# Mutational analysis of a minibinder against ribonuclease P protein component 4

A lone tryptophan stands out among the arginines and lysines of the site studied here, offering a broad aromatic face on an otherwise strongly basic surface. The site belongs to ribonuclease P protein component 4 from Candidatus Hadarchaeia, and its partner is a 70-residue minibinder of three helices. Every structure and every effect on binding described here is a computational prediction rather than a measurement.

Target sequence: MSMTHRKRHRSQLDENRSLALERVIRLFELAEETFGKNPELADRYVRAAWKLKTRYNLRLPRSLRMRFCRKCLSYWRPGVSSRVRVKSGRIIITCLRCGRVKRLPYGTGGGSKLPAEALGKNVNTACDQKLED

Starting binder sequence: SEEEEEEIEEYEEEYAEVFSEAERRILRRAIRRAFRIVRRRGLSGSDRSDVLWDAEDAALEIVLERRARQ

Folding the sequences together gives this model.
């Protein structure tokens, strides 16, 4: 295998991965835009993004990894399809579709850089899914 | 492999401002072990992703347990 062939092949793969990641980002934008009207379609966008991720072995940035359930591939909207709590230096995300819980460190040890959209707007408020009596 | 080590560095960098150095070592070890499993079992696609994500989640739980004991 010549250096020219290997270098060209690797450059093409890097371009394909970059395009795939841009498409994944766009699919998550579409999922966010459509979730209120058609949550099933938002979930389909997540599944399409997952196929790209696995085909190209993409590493999704943490901001995207926190916008869907890894187990059931549902799009997460805090307060609707997910619940987000902040306790004692941790963030707890519960998928309301399948019950999966994900816990993340927050603060301490160097500061917090977790994306705000992954945390939702009501991070310090109890779940506003309190049932009406 | 060298591609795996580059990916491990990217995992560490995502947590660089949240994790201490000791916590980053926990993450690094977990992801290296996961890549060994992936390689030994010949995993690809979703199975590969599941192993790596489970390892990341397990490392996060260890970090949380250590922080809780302090």
């Amino acid at each position: 295998m010549s250096m020219t062939h290997r270098k060209r092949h690797r450059s093409q793969l890097d371009e394909n991965r970059s395009l795939a990641l841009e498409r994944v980002i766009r699919l998550f934008e579409l999922a966010e835009e459509t979730f209120g009207k058609n949550p099933e379609l938002a979930d389909r966008y997540v599944r399409a993004a997952w196929k790209l991720k696995t085909r190209y072995n993409l590493r999704l940035p943490r901001s995207l990894r926190m916008r869907f359930c890894r187990k059931c591939l549902s799009y997460w909207r805090p307060g609707v399809s997910s619940r987000v709590r902040v306790k004692s230096g941790r963030i707890i995300i519960t998928c309301l579709r399948c019950g999966r819980v994900k816990r993340l460190p927050y603060g301490t040890g160097g500061g917090s850089k977790l994306p705000a959209e992954a945390l939702g707007k009501n991070v310090n408020t109890a779940c506003d899914q309190k049932l009406e009596d | 492999s060298e591609e795996e080590e580059e990916e491990i560095e990217e995992y560490e960098e995502e947590y660089a401002e949240v994790f201490s150095e000791a916590e980053r070592r926990i993450l690094r070890r977990a992801i290296r072990r996961a890549f060994r499993i992936v390689r030994r079992r010949g995993l690809s696609g979703s199975d590969r992703s599941d192993v790596l994500w489970d390892a990341e989640d397990a490392a996060l739980e260890i970090v949380l347990e250590r922080r809780a004991r302090q």

In the starting model, the binder's first helix gathers E7, E10, Y11 and E14 around target R59, and F19, in the following loop, rests on target P105. The third helix lays W53 against the target tryptophan, W50, and pairs its acidic side chains with target R65, R70, K102 and R103. Each variant is compared with the parent sequence, meaning the best design so far, and its mutations are kept only if it improves on that parent. All mutations are in the binder.

## F19V/R67M

The predicted interface after F19V/R67M is far less stable. In the parent, F19 lies against target P105 and R67 hydrogen bonds to the backbone of target G107. The variant has no reliable placement on the target. Valine offers less surface to the proline and methionine cannot donate the hydrogen bond, so either mutation may contribute.

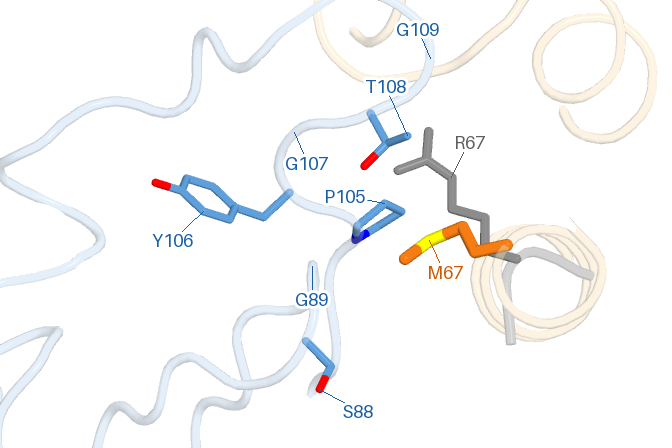
R67M is overlaid on the parent's pose near target P105 and G107, with the old side chain gray, the new one orange and target residues blue. Each close-up shows one of several predicted models, with close polar atoms joined by dashes; a bond that most other predictions lack is treated as absent in the text.

## Y11D/E14W

For the Y11D/E14W variant, predicted affinity falls steeply relative to the parent sequence. Binder Y11 originally leans on target R59, while E14 forms salt bridges with target R59 and R65. The new contacts are uncertain, but removing both an aromatic ring and a well-placed carboxylate plausibly leaves these arginines poorly matched.

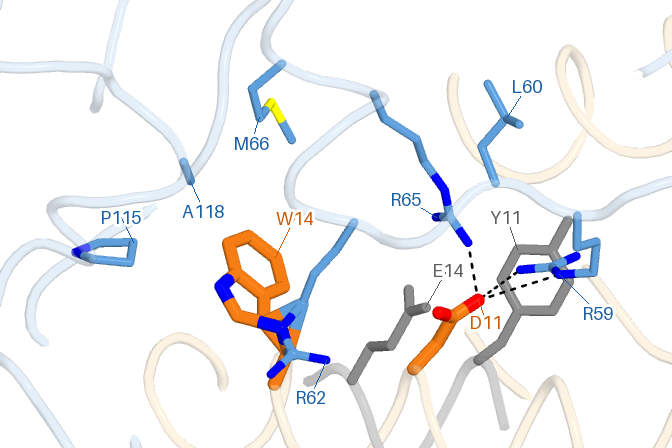
Y11D and E14W are shown with target R59, R62 and R65.

## E7L/D54S

When E7L/D54S enters the binder, computed affinity drops sharply. The parent's E7 touches target R59, and its D54 pairs with target R70. Serine cannot keep that salt bridge, and together the mutations remove negative charge facing a basic surface. This is a reasonable explanation, although the variant's own geometry is unresolved.

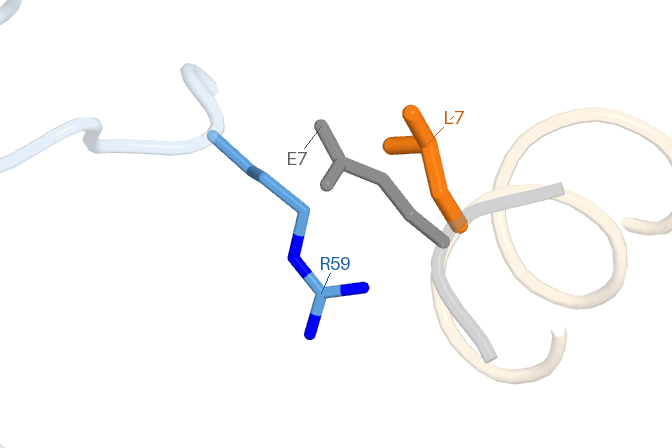
E7L is shown beside target R59.

## F19E/S20L

Modelled binding of F19E/S20L shows a large loss relative to the parent sequence. Before mutation, F19 covers target P105 and S20 only grazes target G109; afterwards, no dependable arrangement emerges. A charged glutamate seems a poor partner for the nonpolar proline ring, though the leucine may also disturb the loop.

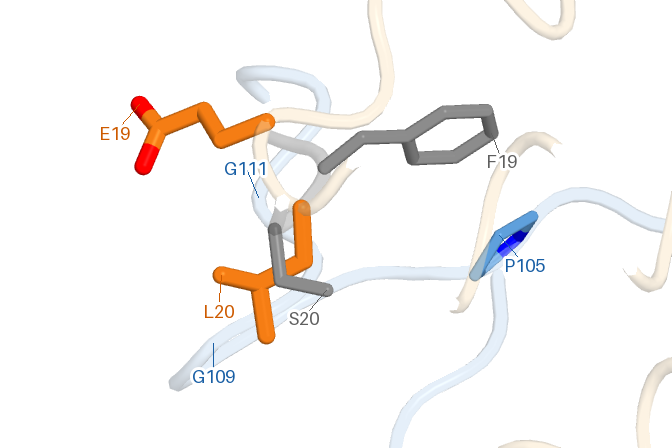
F19E and S20L appear with target P105, G109 and G111.

## E17F/L64Y

If tested, E17F/L64Y is expected to come out behind the parent sequence. Binder E17 has no persistent partner in the parent, whereas L64 sits against target R103 and P105. The bulkier, more polar tyrosine may fit there less well, but the variant's placement is uncertain and an effect of E17F cannot be excluded.

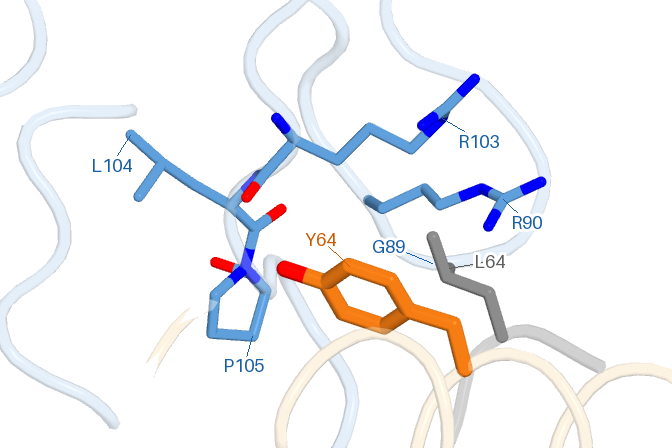
L64Y is shown near target R90, R103 and P105.

## Y11K/D57A

After Y11K/D57A, the modelled interface is much less stable. The mutations replace the ring that meets target R59 and the carboxylate that pairs with target K102, and the binder no longer docks convincingly. Lysine brings positive charge toward an arginine while alanine removes negative charge, so poorer electrostatic matching is a likely cause.

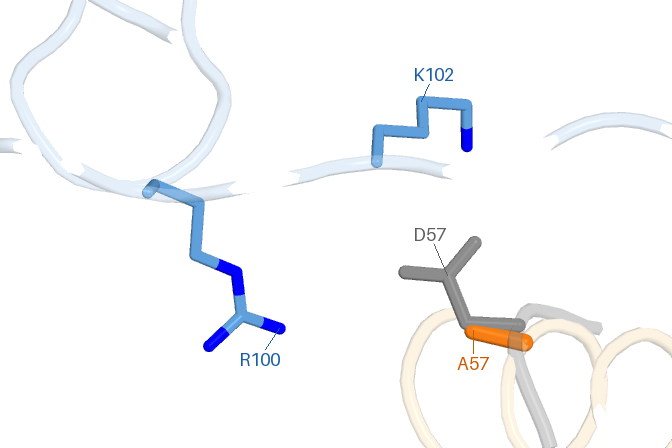
D57A is overlaid on the parent's pose with target R100 and K102.

## V18Y/W53Y

For V18Y/W53Y, predicted affinity rises, and this variant becomes the parent sequence. Where V18 rests on target P105, Y18 brushes target R62, G107, T108 and residues further along the chain. Binder Y53 keeps the tryptophan's contacts with target W50, K53, R65 and R70 but gives up F68, and binder D57 gains a salt bridge to target R70. The smaller ring may give that arginine better access to the acidic helix, although neither mutation can be credited alone.

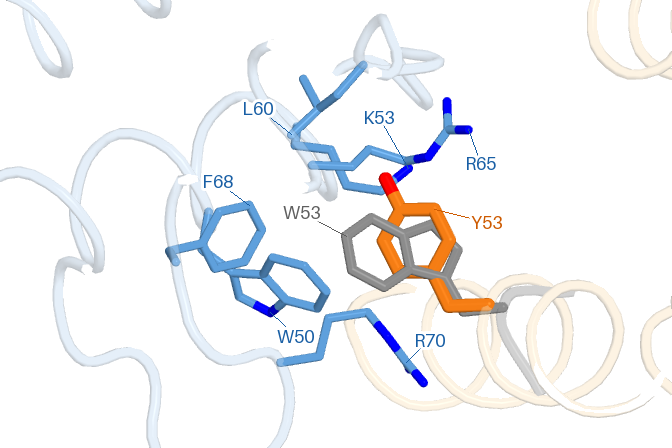
W53Y is shown among target W50, K53, R65, F68 and R70.

## Y15W/Y53G

Putting Y15W/Y53G into the binder greatly lowers expected affinity. In the parent, Y15 makes only glancing contact with target R62, R65 and L104, while Y53 nestles among target W50, K53, R65 and R70. One mutation adds bulk and the other removes it. Without a trustworthy model of the complex, this variant alone cannot show which matters.

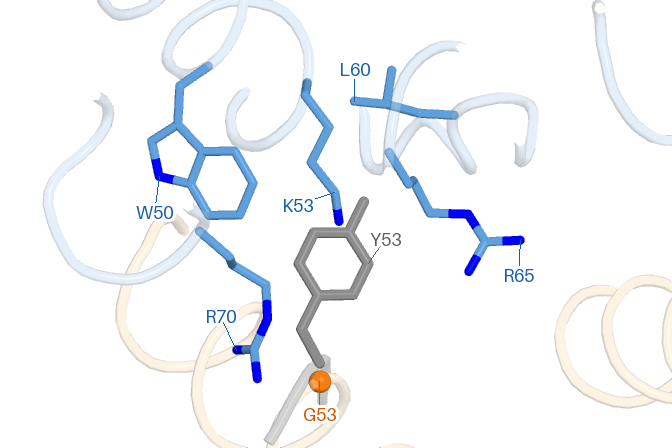
Y53G appears with target W50, K53, R65 and R70.

## E10N/D54R

Computed binding of E10N/D54R shows a heavy loss against the parent sequence. Binder E10 normally lies along target R59 and forms a salt bridge with it, and D54 pairs with target R70. The variant's contacts cannot be assigned, but asparagine lacks the charge that suits R59, and an arginine facing R70 probably repels it.

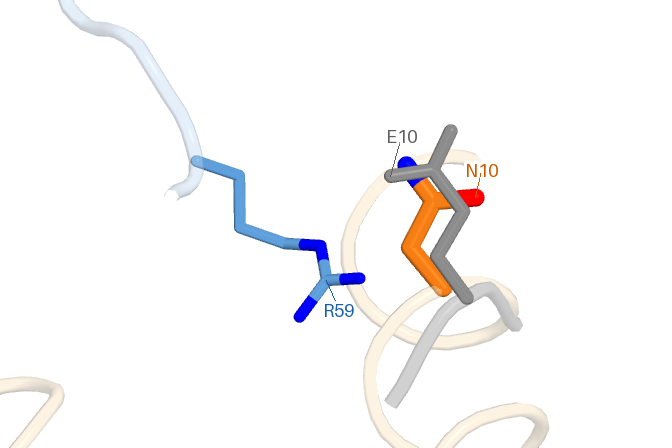
E10N is overlaid on the parent's pose beside target R59.

## Y53G

On its own, Y53G is predicted to come out far ahead of the parent sequence, and it is carried forward. The ring's packing against target W50, K53, R65 and R70 gives way to a hydrogen bond from the glycine backbone to R70. Binder D54 gains a salt bridge to target K71, E56 gains one to target R59, and R67 recovers its hydrogen bond to target G107. In exchange, E7 and E10 stop packing against target R59, and E14 loses a hydrogen bond to the backbone of target R62.

Glycine usually destabilizes a helix, but here the missing side chain may let the target's basic residues approach the binder's backbone and carboxylates. The result also points to Y15W as the source of the loss in Y15W/Y53G.

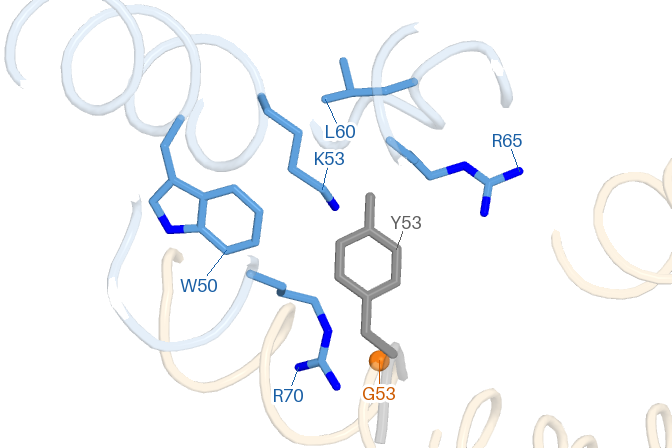
Y53G is shown facing target W50, K53, R65 and R70.

## E17L/I62L

The predicted interface after E17L/I62L is more stable, and both mutations join the parent sequence. Binder E17 only skims target T108, I62 has no lasting contact, and neither leucine engages the target steadily. Elsewhere, binder E10 gains a salt bridge to target R17 and packs against R59 again, while E56 loses its pairing with target R65 and R67 its hydrogen bond to target G107. These contacts do not clearly explain the gain.

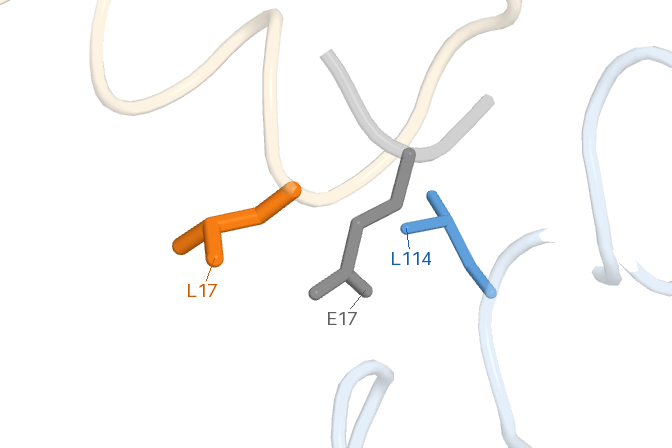
E17L is shown with target L114.

## F19M/R48W

For F19M/R48W, computed affinity falls far below that of the parent sequence. M19 still meets target P105, but W48 trades the arginine's hydrogen bond to target N57 for packing against target W50 and T54. The binder shifts: its E6 and E9 now engage target R59, and its E7 pairs with target K53. Meanwhile, Y11 loses its packing and E14 its salt bridge with target R59, and E10 parts from target R17. The new contacts apparently fail to compensate.

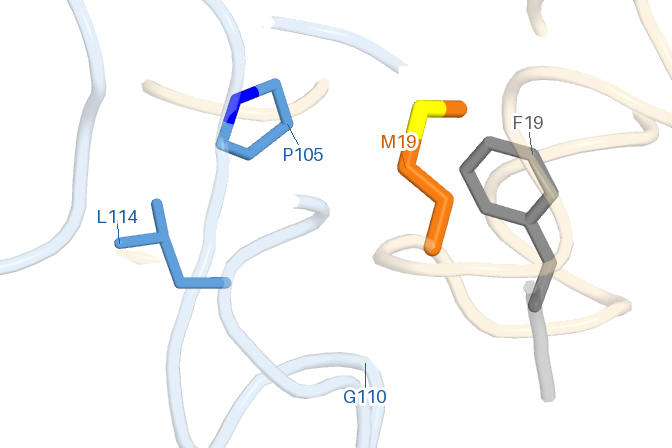
F19M appears with target P105, G110 and L114.

## R48W

With R48W alone in the binder, predicted affinity drops steeply. The arginine that hydrogen bonds to target N57 is gone, and no well-defined complex is obtained. This mutation is thus sufficient for a large loss, perhaps because a rigid indole cannot reproduce the reach of a flexible polar side chain.

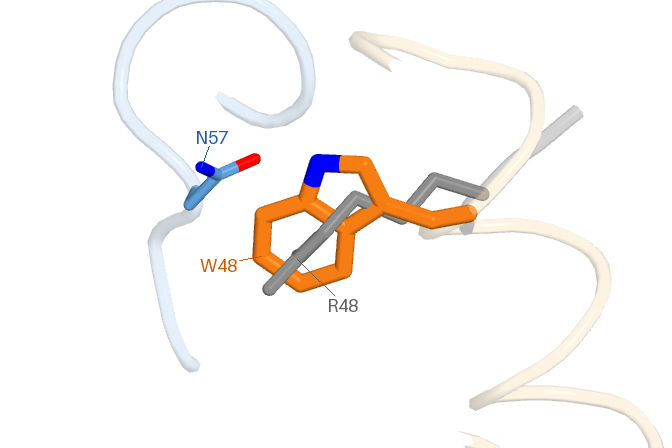
R48W is overlaid on the parent's pose beside target N57.

## F19M

Modelled binding of F19M alone shows a large loss relative to the parent sequence. Methionine retains the contact with target P105, and binder E56 regains its salt bridge to target R65, but E10 loses target R17 and R67 no longer rests on P105. Since the valine and glutamate variants also fare badly, simply touching the proline seems insufficient. A flat aromatic face may be what suits it.

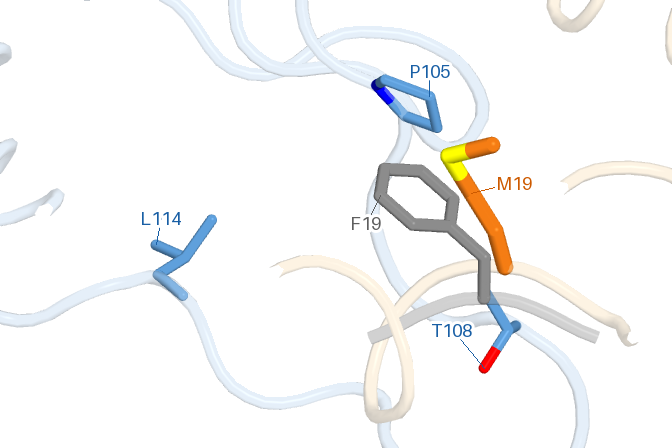
F19M is shown near target P105, T108 and L114.

## E6R/R48W

If tested, E6R/R48W is expected to fall far behind the parent sequence. The parent's E6 lies against target R10 and its R48 bonds to target N57, whereas the variant has no credible docking. An arginine at position 6 may repel R10, but R48W is damaging enough alone that any added cost remains unknown.

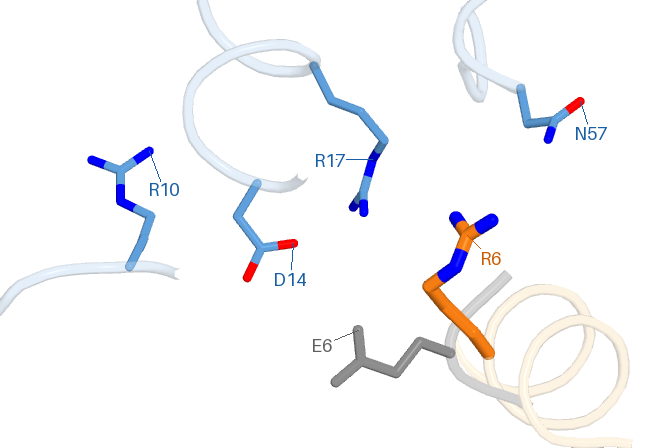
E6R is shown with target R10, D14, R17 and N57.

## F35Y/R48W

After F35Y/R48W, the computed interface is far less stable. F35, on the binder's second helix, has no sustained contact with the target, and the variant cannot be positioned reliably. Replacing R48, the partner of target N57, probably accounts for the loss, which the added tyrosine hydroxyl does not rescue.

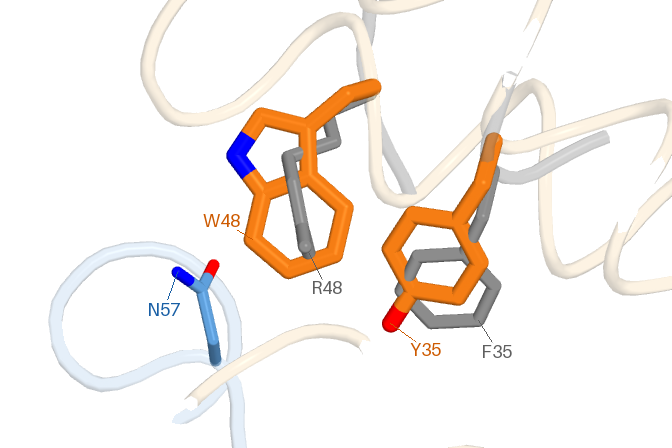
F35Y and R48W are overlaid on the parent's pose with target N57.

## The design with E17L/V18Y/W53G/I62L

The best design overall carries E17L/V18Y/W53G/I62L, with position 53 reaching glycine by way of tyrosine. It is predicted to bind far better than the starting binder, and its interface is modelled with confidence.

Final binder sequence: SEEEEEEIEEYEEEYALYFSEAERRILRRAIRRAFRIVRRRGLSGSDRSDVLGDAEDAALELVLERRARQ

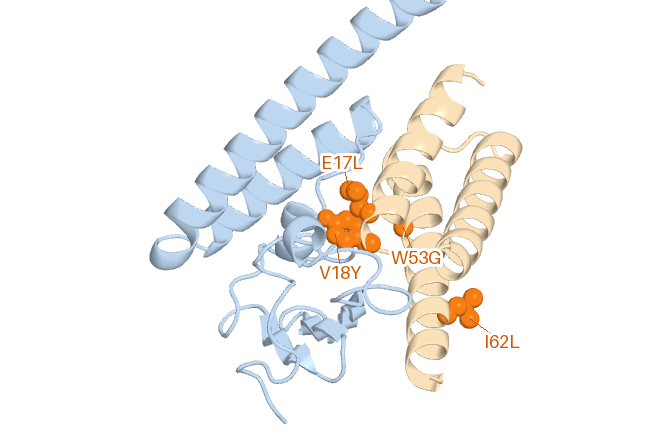
The whole final complex shows the target in pale blue and the binder in pale orange, with orange spheres marking the side chains that differ from the start.

The predictions favor an acidic binder face spread across the target's basic residues. On the first helix, E10 pairs with target R17 and E14 with target R59 and R65, while the ring of Y11 supports R59. On the third, D50, D54 and D57 surround target R70, E56 reaches target R59, and E61 meets target R103. Within this acidic stretch, glycine is the best residue tried at position 53, where it offers its backbone to R70.

Target P105 calls for nonpolar partners, with phenylalanine preferred at binder position 19 and leucines alongside at 60 and 64. Near target N57, the predictions favor keeping arginine at position 48. They argue most directly against methionine at 19 and tryptophan at 48, and against tryptophan at 15 in the presence of G53. Evidence from paired mutations also discourages neutralizing or reversing the carboxylates that form salt bridges with the target.